Interviewer: How does a nanobody cover a patch where greasy leucine and methionine side chains lie among charged groups that prefer water? That is the problem at this site on the bacterial toxin CcdB.

The target sequence is: MPQFAVHLNTNPATRTRIPYLLDIQSDLIAELGTRVVVPLYSADVMKGKVLKTLMPVFEVEGNAVVMVTPEMAGAPRRILGQQVADLADARHEVIAALDLLITGI

The starting nanobody is: EVQLVESGGRLVRTGGSLRLSCAASGSTSSVRAVGWFRQAPGKEREVVALIIYGVGLLWHADFVKGRFTISRDNAKNTVYLQMNSLKPEDTAVYYCAAWDSEDLQFYWGQGTQVTVSS

Modelled complex:
Amino acid sequence: MPQFAVHLNTNPATRTRIPYLLDIQSDLIAELGTRVVVPLYSADVMKGKVLKTLMPVFEVEGNAVVMVTPEMAGAPRRILGQQVADLADARHEVIAALDLLITGI
Amino acid sequence: EVQLVESGGRLVRTGGSLRLSCAASGSTSSVRAVGWFRQAPGKEREVVALIIYGVGLLWHADFVKGRFTISRDNAKNTVYLQMNSLKPEDTAVYYCAAWDSEDLQFYWGQGTQVTVSS
């Protein structure tokens, strides 16, 4: 999968609040069946709660979403739905939030 | 709600070292990250270092890399910031912060003053 791919969140319990999952896993650290992801929350849910730089805002499929970096986690590949976008053109904003993509895990 | 108590801030000379501590208590089950922010007079609060629990990742801001190290003692429910090679530019109030995934916000300690003299 390309780095910074944006997938649909297939978990019915969370997908209203968290419509997408951003795949940030380095190709050098790839694990079968598991990806490192950051939830992209609906901007409506995150209104007033965003720390700039740490939680950048993007547009996916016309919807404003917030990358909630503190909730980065490993996720089973099976819960990542269809890829609907990527954030390759916003790479430096993603990396600024993560700062650690260059150096580890 | 999680409760955080910082300690260890004091006056040190340029080139000196300090270790800050942050003891966490209360409701910690939805805390997904803990770390340190700082705020110098007239500046915005900025992230210094974080531990991201979901992946066990230690993150450090570029302006402190090689000098500051975040760590955690799980048995004591305590997060540390080891600060080496201190510069006058590091003078600030340092806050411990915890991200709660249910409340979608950082909770903050009271802050501890670090002053680095020439």

Designer: Everything I say about structures and binding rests on computation, not on experiment. Each mutant is compared with the working design, the best so far, and numbering runs sequentially along each chain instead of following an antibody scheme.

Interviewer: What does L58R do in the binder's CDR2 loop?

Designer: It is predicted to be tolerated, with no gain, so Leu58 stays. Neither leucine nor arginine keeps steady contact with CcdB, which probably explains the indifference.

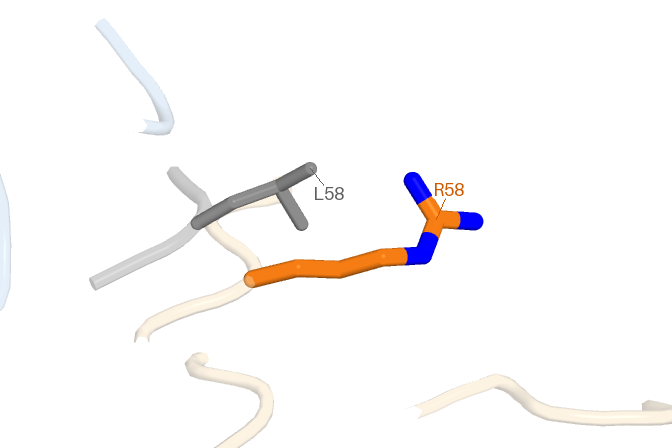
L58R, with no target residue near enough to draw; close-ups show old side chains in gray, new ones in orange and target residues in blue. Dashes in these pictures mark polar contacts in a single prediction; a bond that most other predictions lack is treated as absent in the text.

Interviewer: And L57K, next door?

Designer: Predicted binding is stronger, and Lys57 joins the working design. Leucine rests against the target's Met72 and Ile105, whereas lysine has no lasting partner, so the contacts don't explain the gain. Perhaps this position is exposed enough to suit a charged side chain.

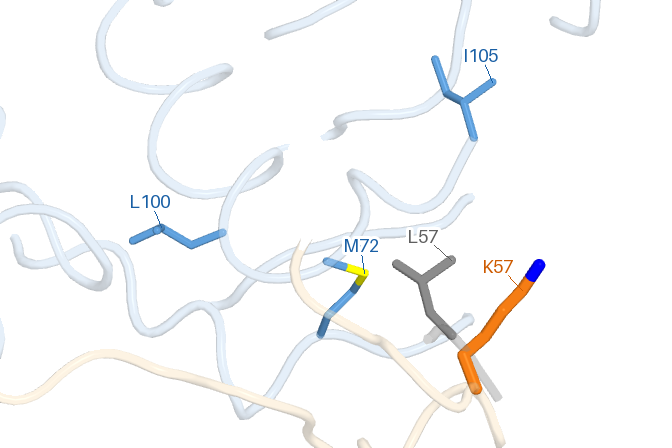
L57K beside target Met72, Leu100 and Ile105.

Interviewer: What about I52F, also in CDR2?

Designer: It is predicted to be damaging, so Ile52 remains. Isoleucine only grazes target Thr69, Pro70 and Met72, while phenylalanine presses against Thr69, Pro70 and Leu101. More contact need not mean a better fit, and the rigid ring may be too bulky here.

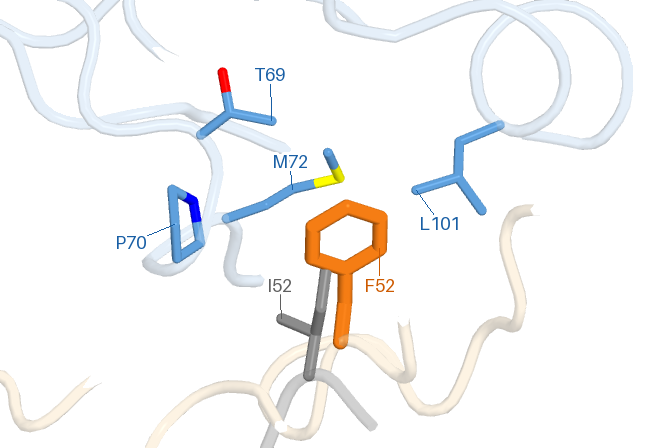
I52F with target Thr69, Pro70, Met72 and Leu101.

Interviewer: Suppose V31I and R32K in CDR1 come together with D103E in CDR3.

Designer: The trio is predicted to be advantageous, and all three carry forward. Position 31 has no steady contact either way, and Lys32 lies against target Glu71 as arginine does. Glu103 adds a backbone hydrogen bond to target Lys49, but this mutant cannot tell us which mutation matters.

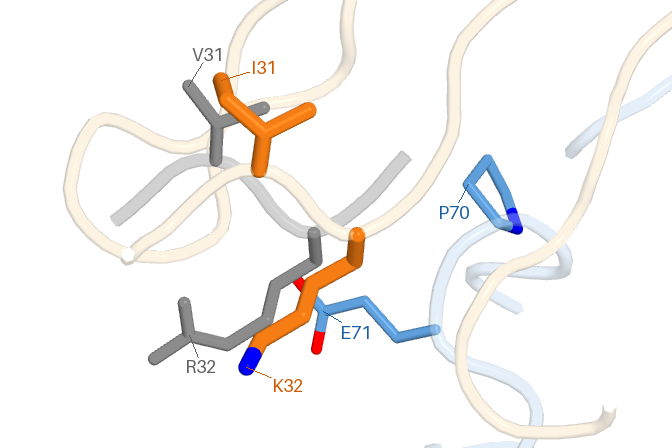
R32K and V31I with target Pro70 and Glu71.

Interviewer: How do K32S, I52F and L58T fare together?

Designer: Predicted binding is far weaker, and the set is dropped. The working design sets Lys32 against target Glu71 and Ile52 against Met72, with Leu58 free, but the mutant cannot be placed reliably. I52F is a suspect, given its result alone, though the others may contribute.

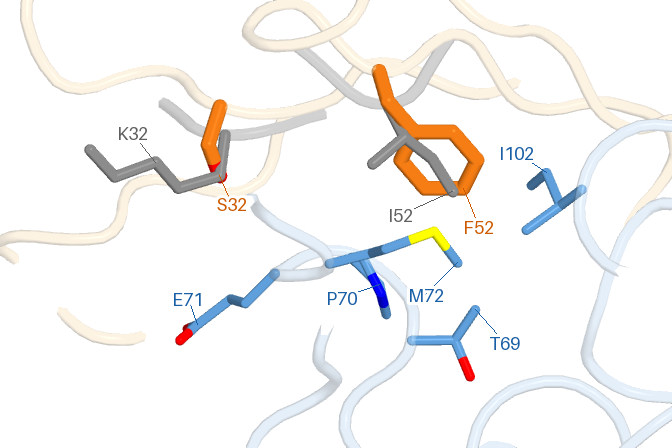
I52F and K32S laid onto the earlier design's pose, near target Pro70, Glu71 and Met72.

Interviewer: And L50F and G54A in CDR2, with S101D in CDR3?

Designer: They are predicted to be severely damaging, and none is kept. Beforehand, Leu50 meets target Leu54, Gly54 skims Met72 through Gly74, and Ser101 touches Glu71. Afterward there is no trustworthy pose. Aspartate might repel Glu71, or the larger side chains might crowd the interface.

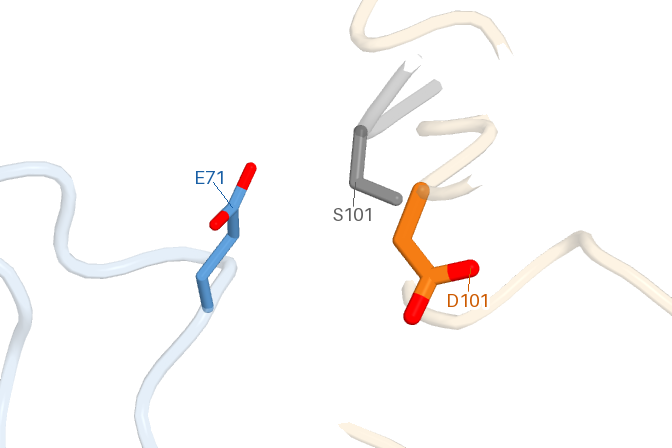
S101D laid onto the earlier design's pose, beside target Glu71.

Interviewer: What happens with S101G alone?

Designer: Predicted binding is about the same, and serine stays. Glycine trades the packing against target Glu71 for glancing contacts with Arg17, Tyr41 and Glu71, suggesting that the serine side chain contributes little.

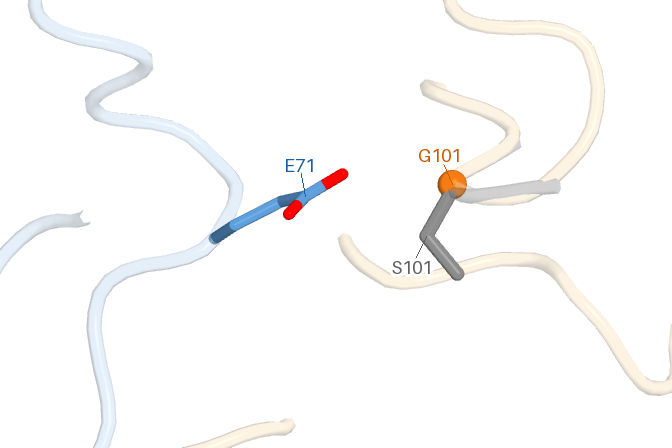
S101G beside target Glu71.

Interviewer: What about W99H, in the same loop?

Designer: Predicted binding is much weaker, so Trp99 is retained. Tryptophan spans target Met46, Met55, Val68, Pro70 and Glu71, and hydrogen-bonds to Glu71. The histidine mutant has no dependable placement. Its smaller, more polar ring can form hydrogen bonds but presumably cannot cover that nonpolar surface.

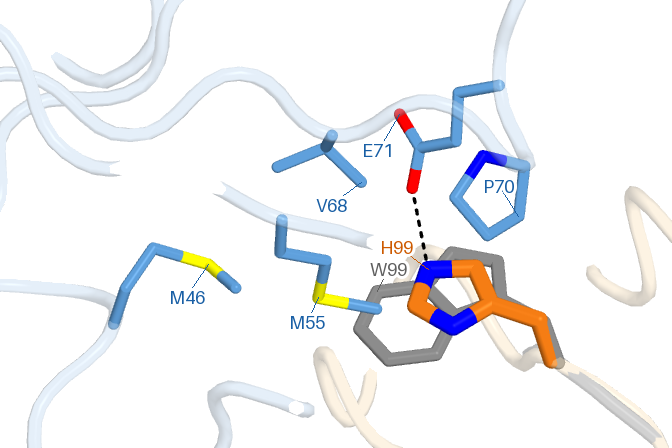
W99H among target Met46, Met55, Val68, Pro70 and Glu71.

Interviewer: And E103D, restoring the original aspartate?

Designer: It is predicted to be tolerated, without displacing Glu103. The backbone hydrogen bond to target Lys49 disappears, while the binder's Ile52 gains contact with Pro70. That bond seems dispensable, or its loss is offset.

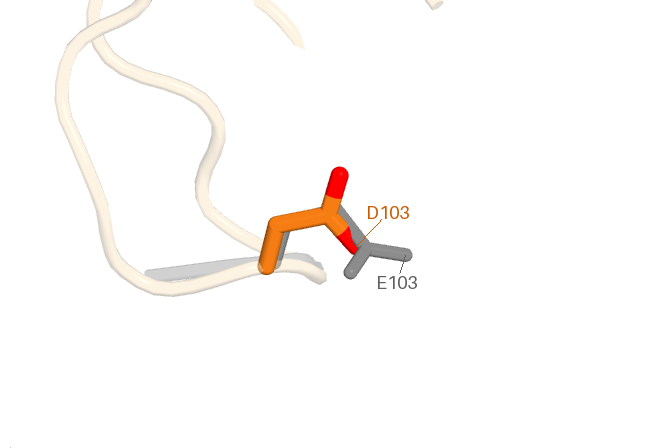
E103D, with no target residue close enough to draw.

Interviewer: How about combining K32R, A33S and K57L?

Designer: That is predicted to be highly damaging and is discarded. Arg32 still meets target Glu71, and Ser33 keeps alanine's contact with Pro70 while adding a hydrogen bond to its backbone. Position 57 goes from brushing target Ile102 to brushing Thr103, and the binder shifts. These contacts don't account for so large a loss.

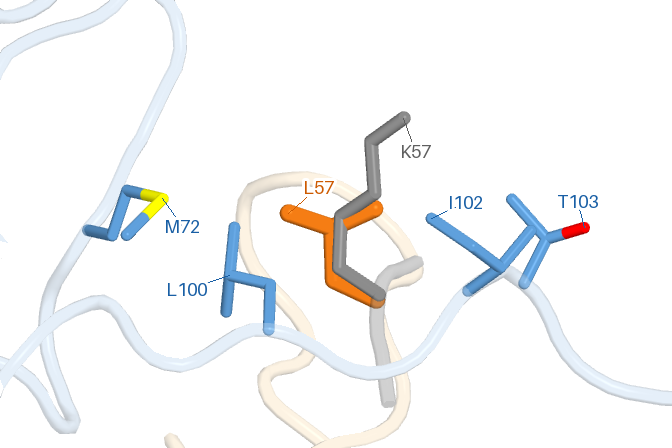
K57L with target Met72, Leu100, Ile102 and Thr103.

Interviewer: What does K57L do by itself?

Designer: Predicted binding is weaker, so Lys57 stays. Lysine just reaches target Ile102, and leucine just reaches Met72, which explains little. Still, both directions of the swap favor lysine. The loss is smaller than the triple mutant's, implying that its other mutations add harm.

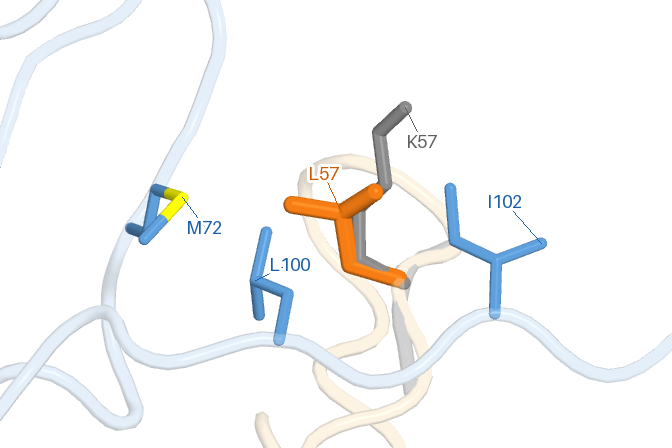
K57L with target Met72, Leu100 and Ile102.

Interviewer: And W59R, in CDR2?

Designer: It is predicted to be advantageous and enters the working design. Tryptophan lies against target Asp99, while arginine holds no steady contact, so there is no salt bridge to credit. The binder repositions, bringing framework Val47 onto target Leu100 and Ile52 onto Pro70. Removing the bulky ring may let those nonpolar groups settle together.

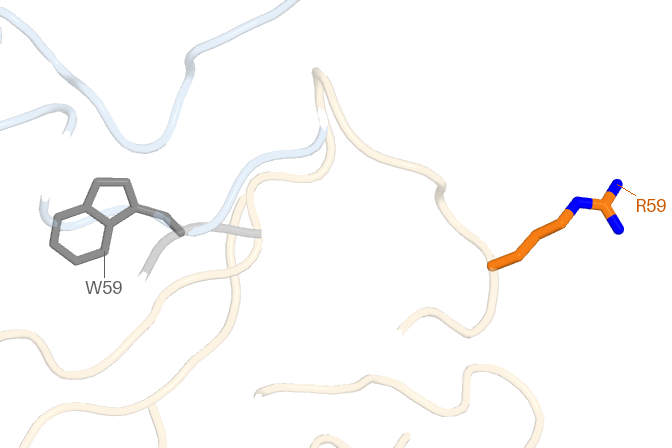
W59R, with the old binder laid onto the new pose and no target residue close enough to draw.

Interviewer: What comes of S101A?

Designer: Predicted binding is essentially unchanged, and serine remains. Alanine touches target Glu71 just as serine does, so the hydroxyl appears unnecessary, in keeping with the glycine result. The binder's Phe106 also picks up target Met55, without a net benefit.

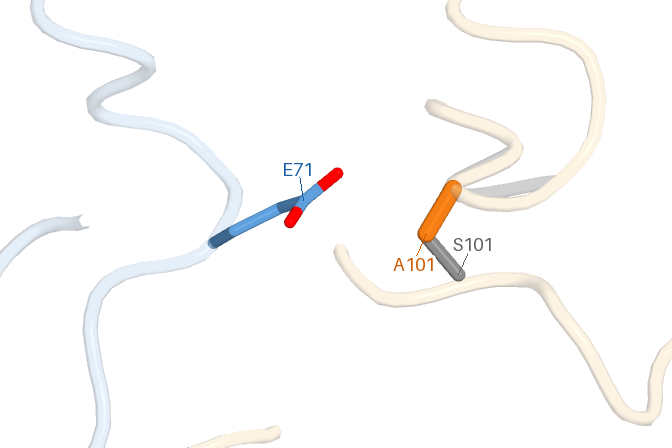
S101A beside target Glu71.

Interviewer: And K32R on its own?

Designer: It is predicted to be tolerated, though Lys32 stays. Packing against target Glu71 gives way to light contact with Pro70, Glu71 and Ala73. This casts suspicion on A33S in the earlier triple, but the background differs and that mutation is not isolated.

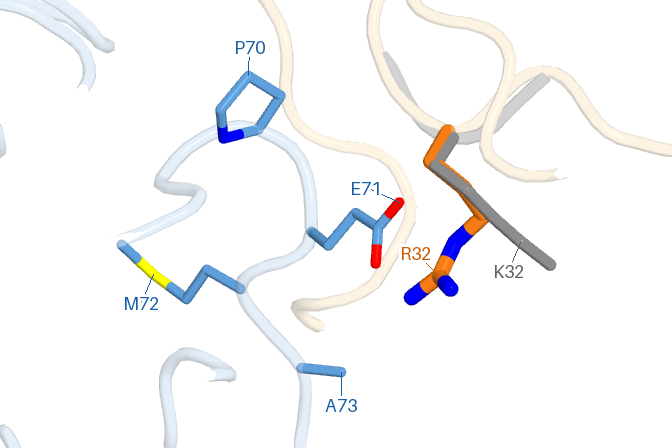
K32R with target Pro70, Glu71, Met72 and Ala73.

Interviewer: What about F106Y in CDR3?

Designer: Predicted binding is weaker, and phenylalanine is kept. Both rings sit against target Leu51 and Leu54, so the contacts show no cause. A plausible one is the cost of stripping water from tyrosine's hydroxyl in greasy surroundings.

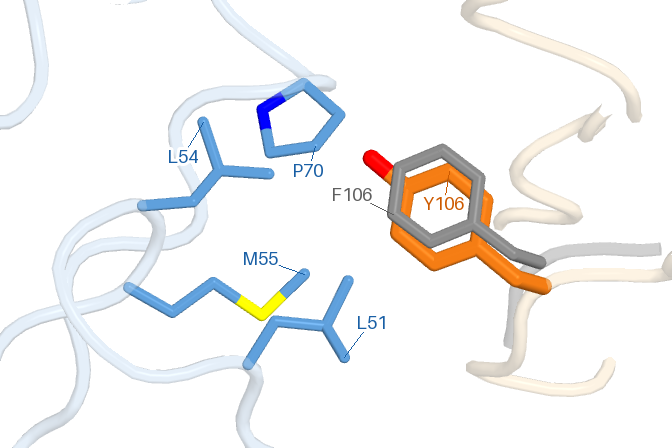
F106Y with target Leu51, Leu54, Met55 and Pro70.

Interviewer: How does I52R fare?

Designer: It is predicted to be very damaging and is rejected. Isoleucine nestles against target Pro70, Met72 and Leu101, whereas arginine meets Met72 and Thr103. New backbone hydrogen bonds link Arg52 to target Ile102 and the binder's Leu50 to target Leu100. However, the binder's Lys32 loses Glu71, and its Val55 loses Met72 and Ala73. As with phenylalanine, a larger residue seems to fit poorly, and here it also brings charge into a nonpolar patch.

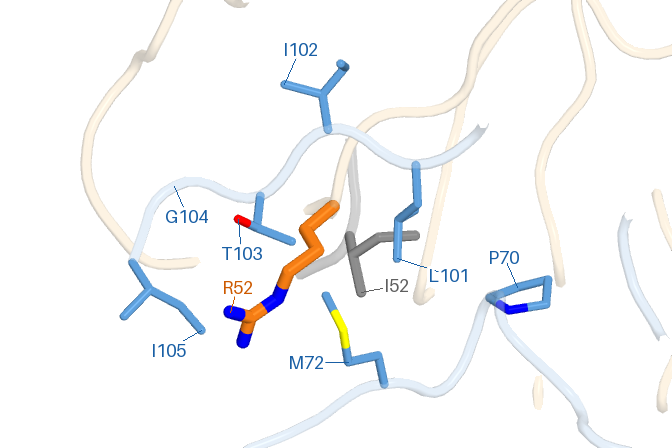
I52R with target Pro70, Met72 and Leu101 through Ile105.

Interviewer: Which design comes out best overall?

Designer: The one carrying V31I, R32K, L57K, W59R and D103E. Its predicted binding is far stronger than the starting nanobody's, and its interface is modelled with confidence.

Its sequence is: EVQLVESGGRLVRTGGSLRLSCAASGSTSSIKAVGWFRQAPGKEREVVALIIYGVGKLRHADFVKGRFTISRDNAKNTVYLQMNSLKPEDTAVYYCAAWDSEELQFYWGQGTQVTVSS

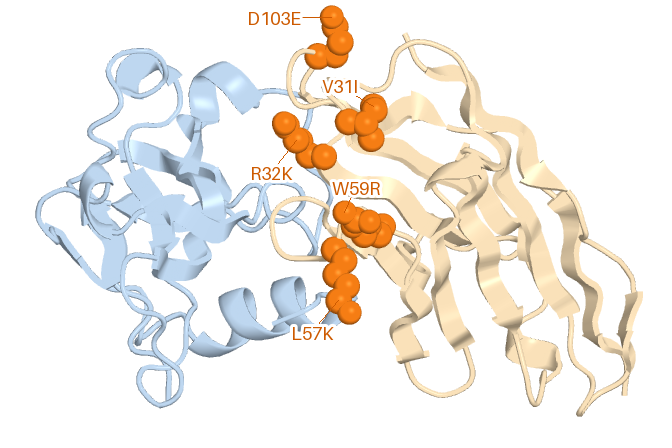
The final complex, with CcdB pale blue, the binder pale orange and side chains that differ from the start as orange spheres.

Interviewer: So what does this target want from a binder?

Designer: The predictions favor a closely fitted nonpolar core. Trp99 supplies a broad ring over target Met46, Met55, Val68 and Pro70, plus a hydrogen bond to Glu71. Ile52 offers a medium-sized aliphatic side chain to Pro70, Met72 and Leu101, and Phe106 lays a plain aromatic ring on Leu51 and Leu54.

The binder's Ala33, Phe37, Val47, Leu50, Val55, Phe63 and Leu104 extend the packing, while Gly54 and Lys65 hydrogen-bond to the backbone of target Gly74 and Leu100, respectively. None of these binder residues is varied alone, so their individual needs are less certain.

Outside the core, the predictions favor lysine over leucine at binder position 57 and arginine over tryptophan at 59. They accept lysine or arginine at 32, either acidic residue at 103, and small neutral residues at 101. They argue against shrinking Trp99 to histidine, adding a hydroxyl to Phe106, or putting bulk or positive charge at 52, even when new contacts appear.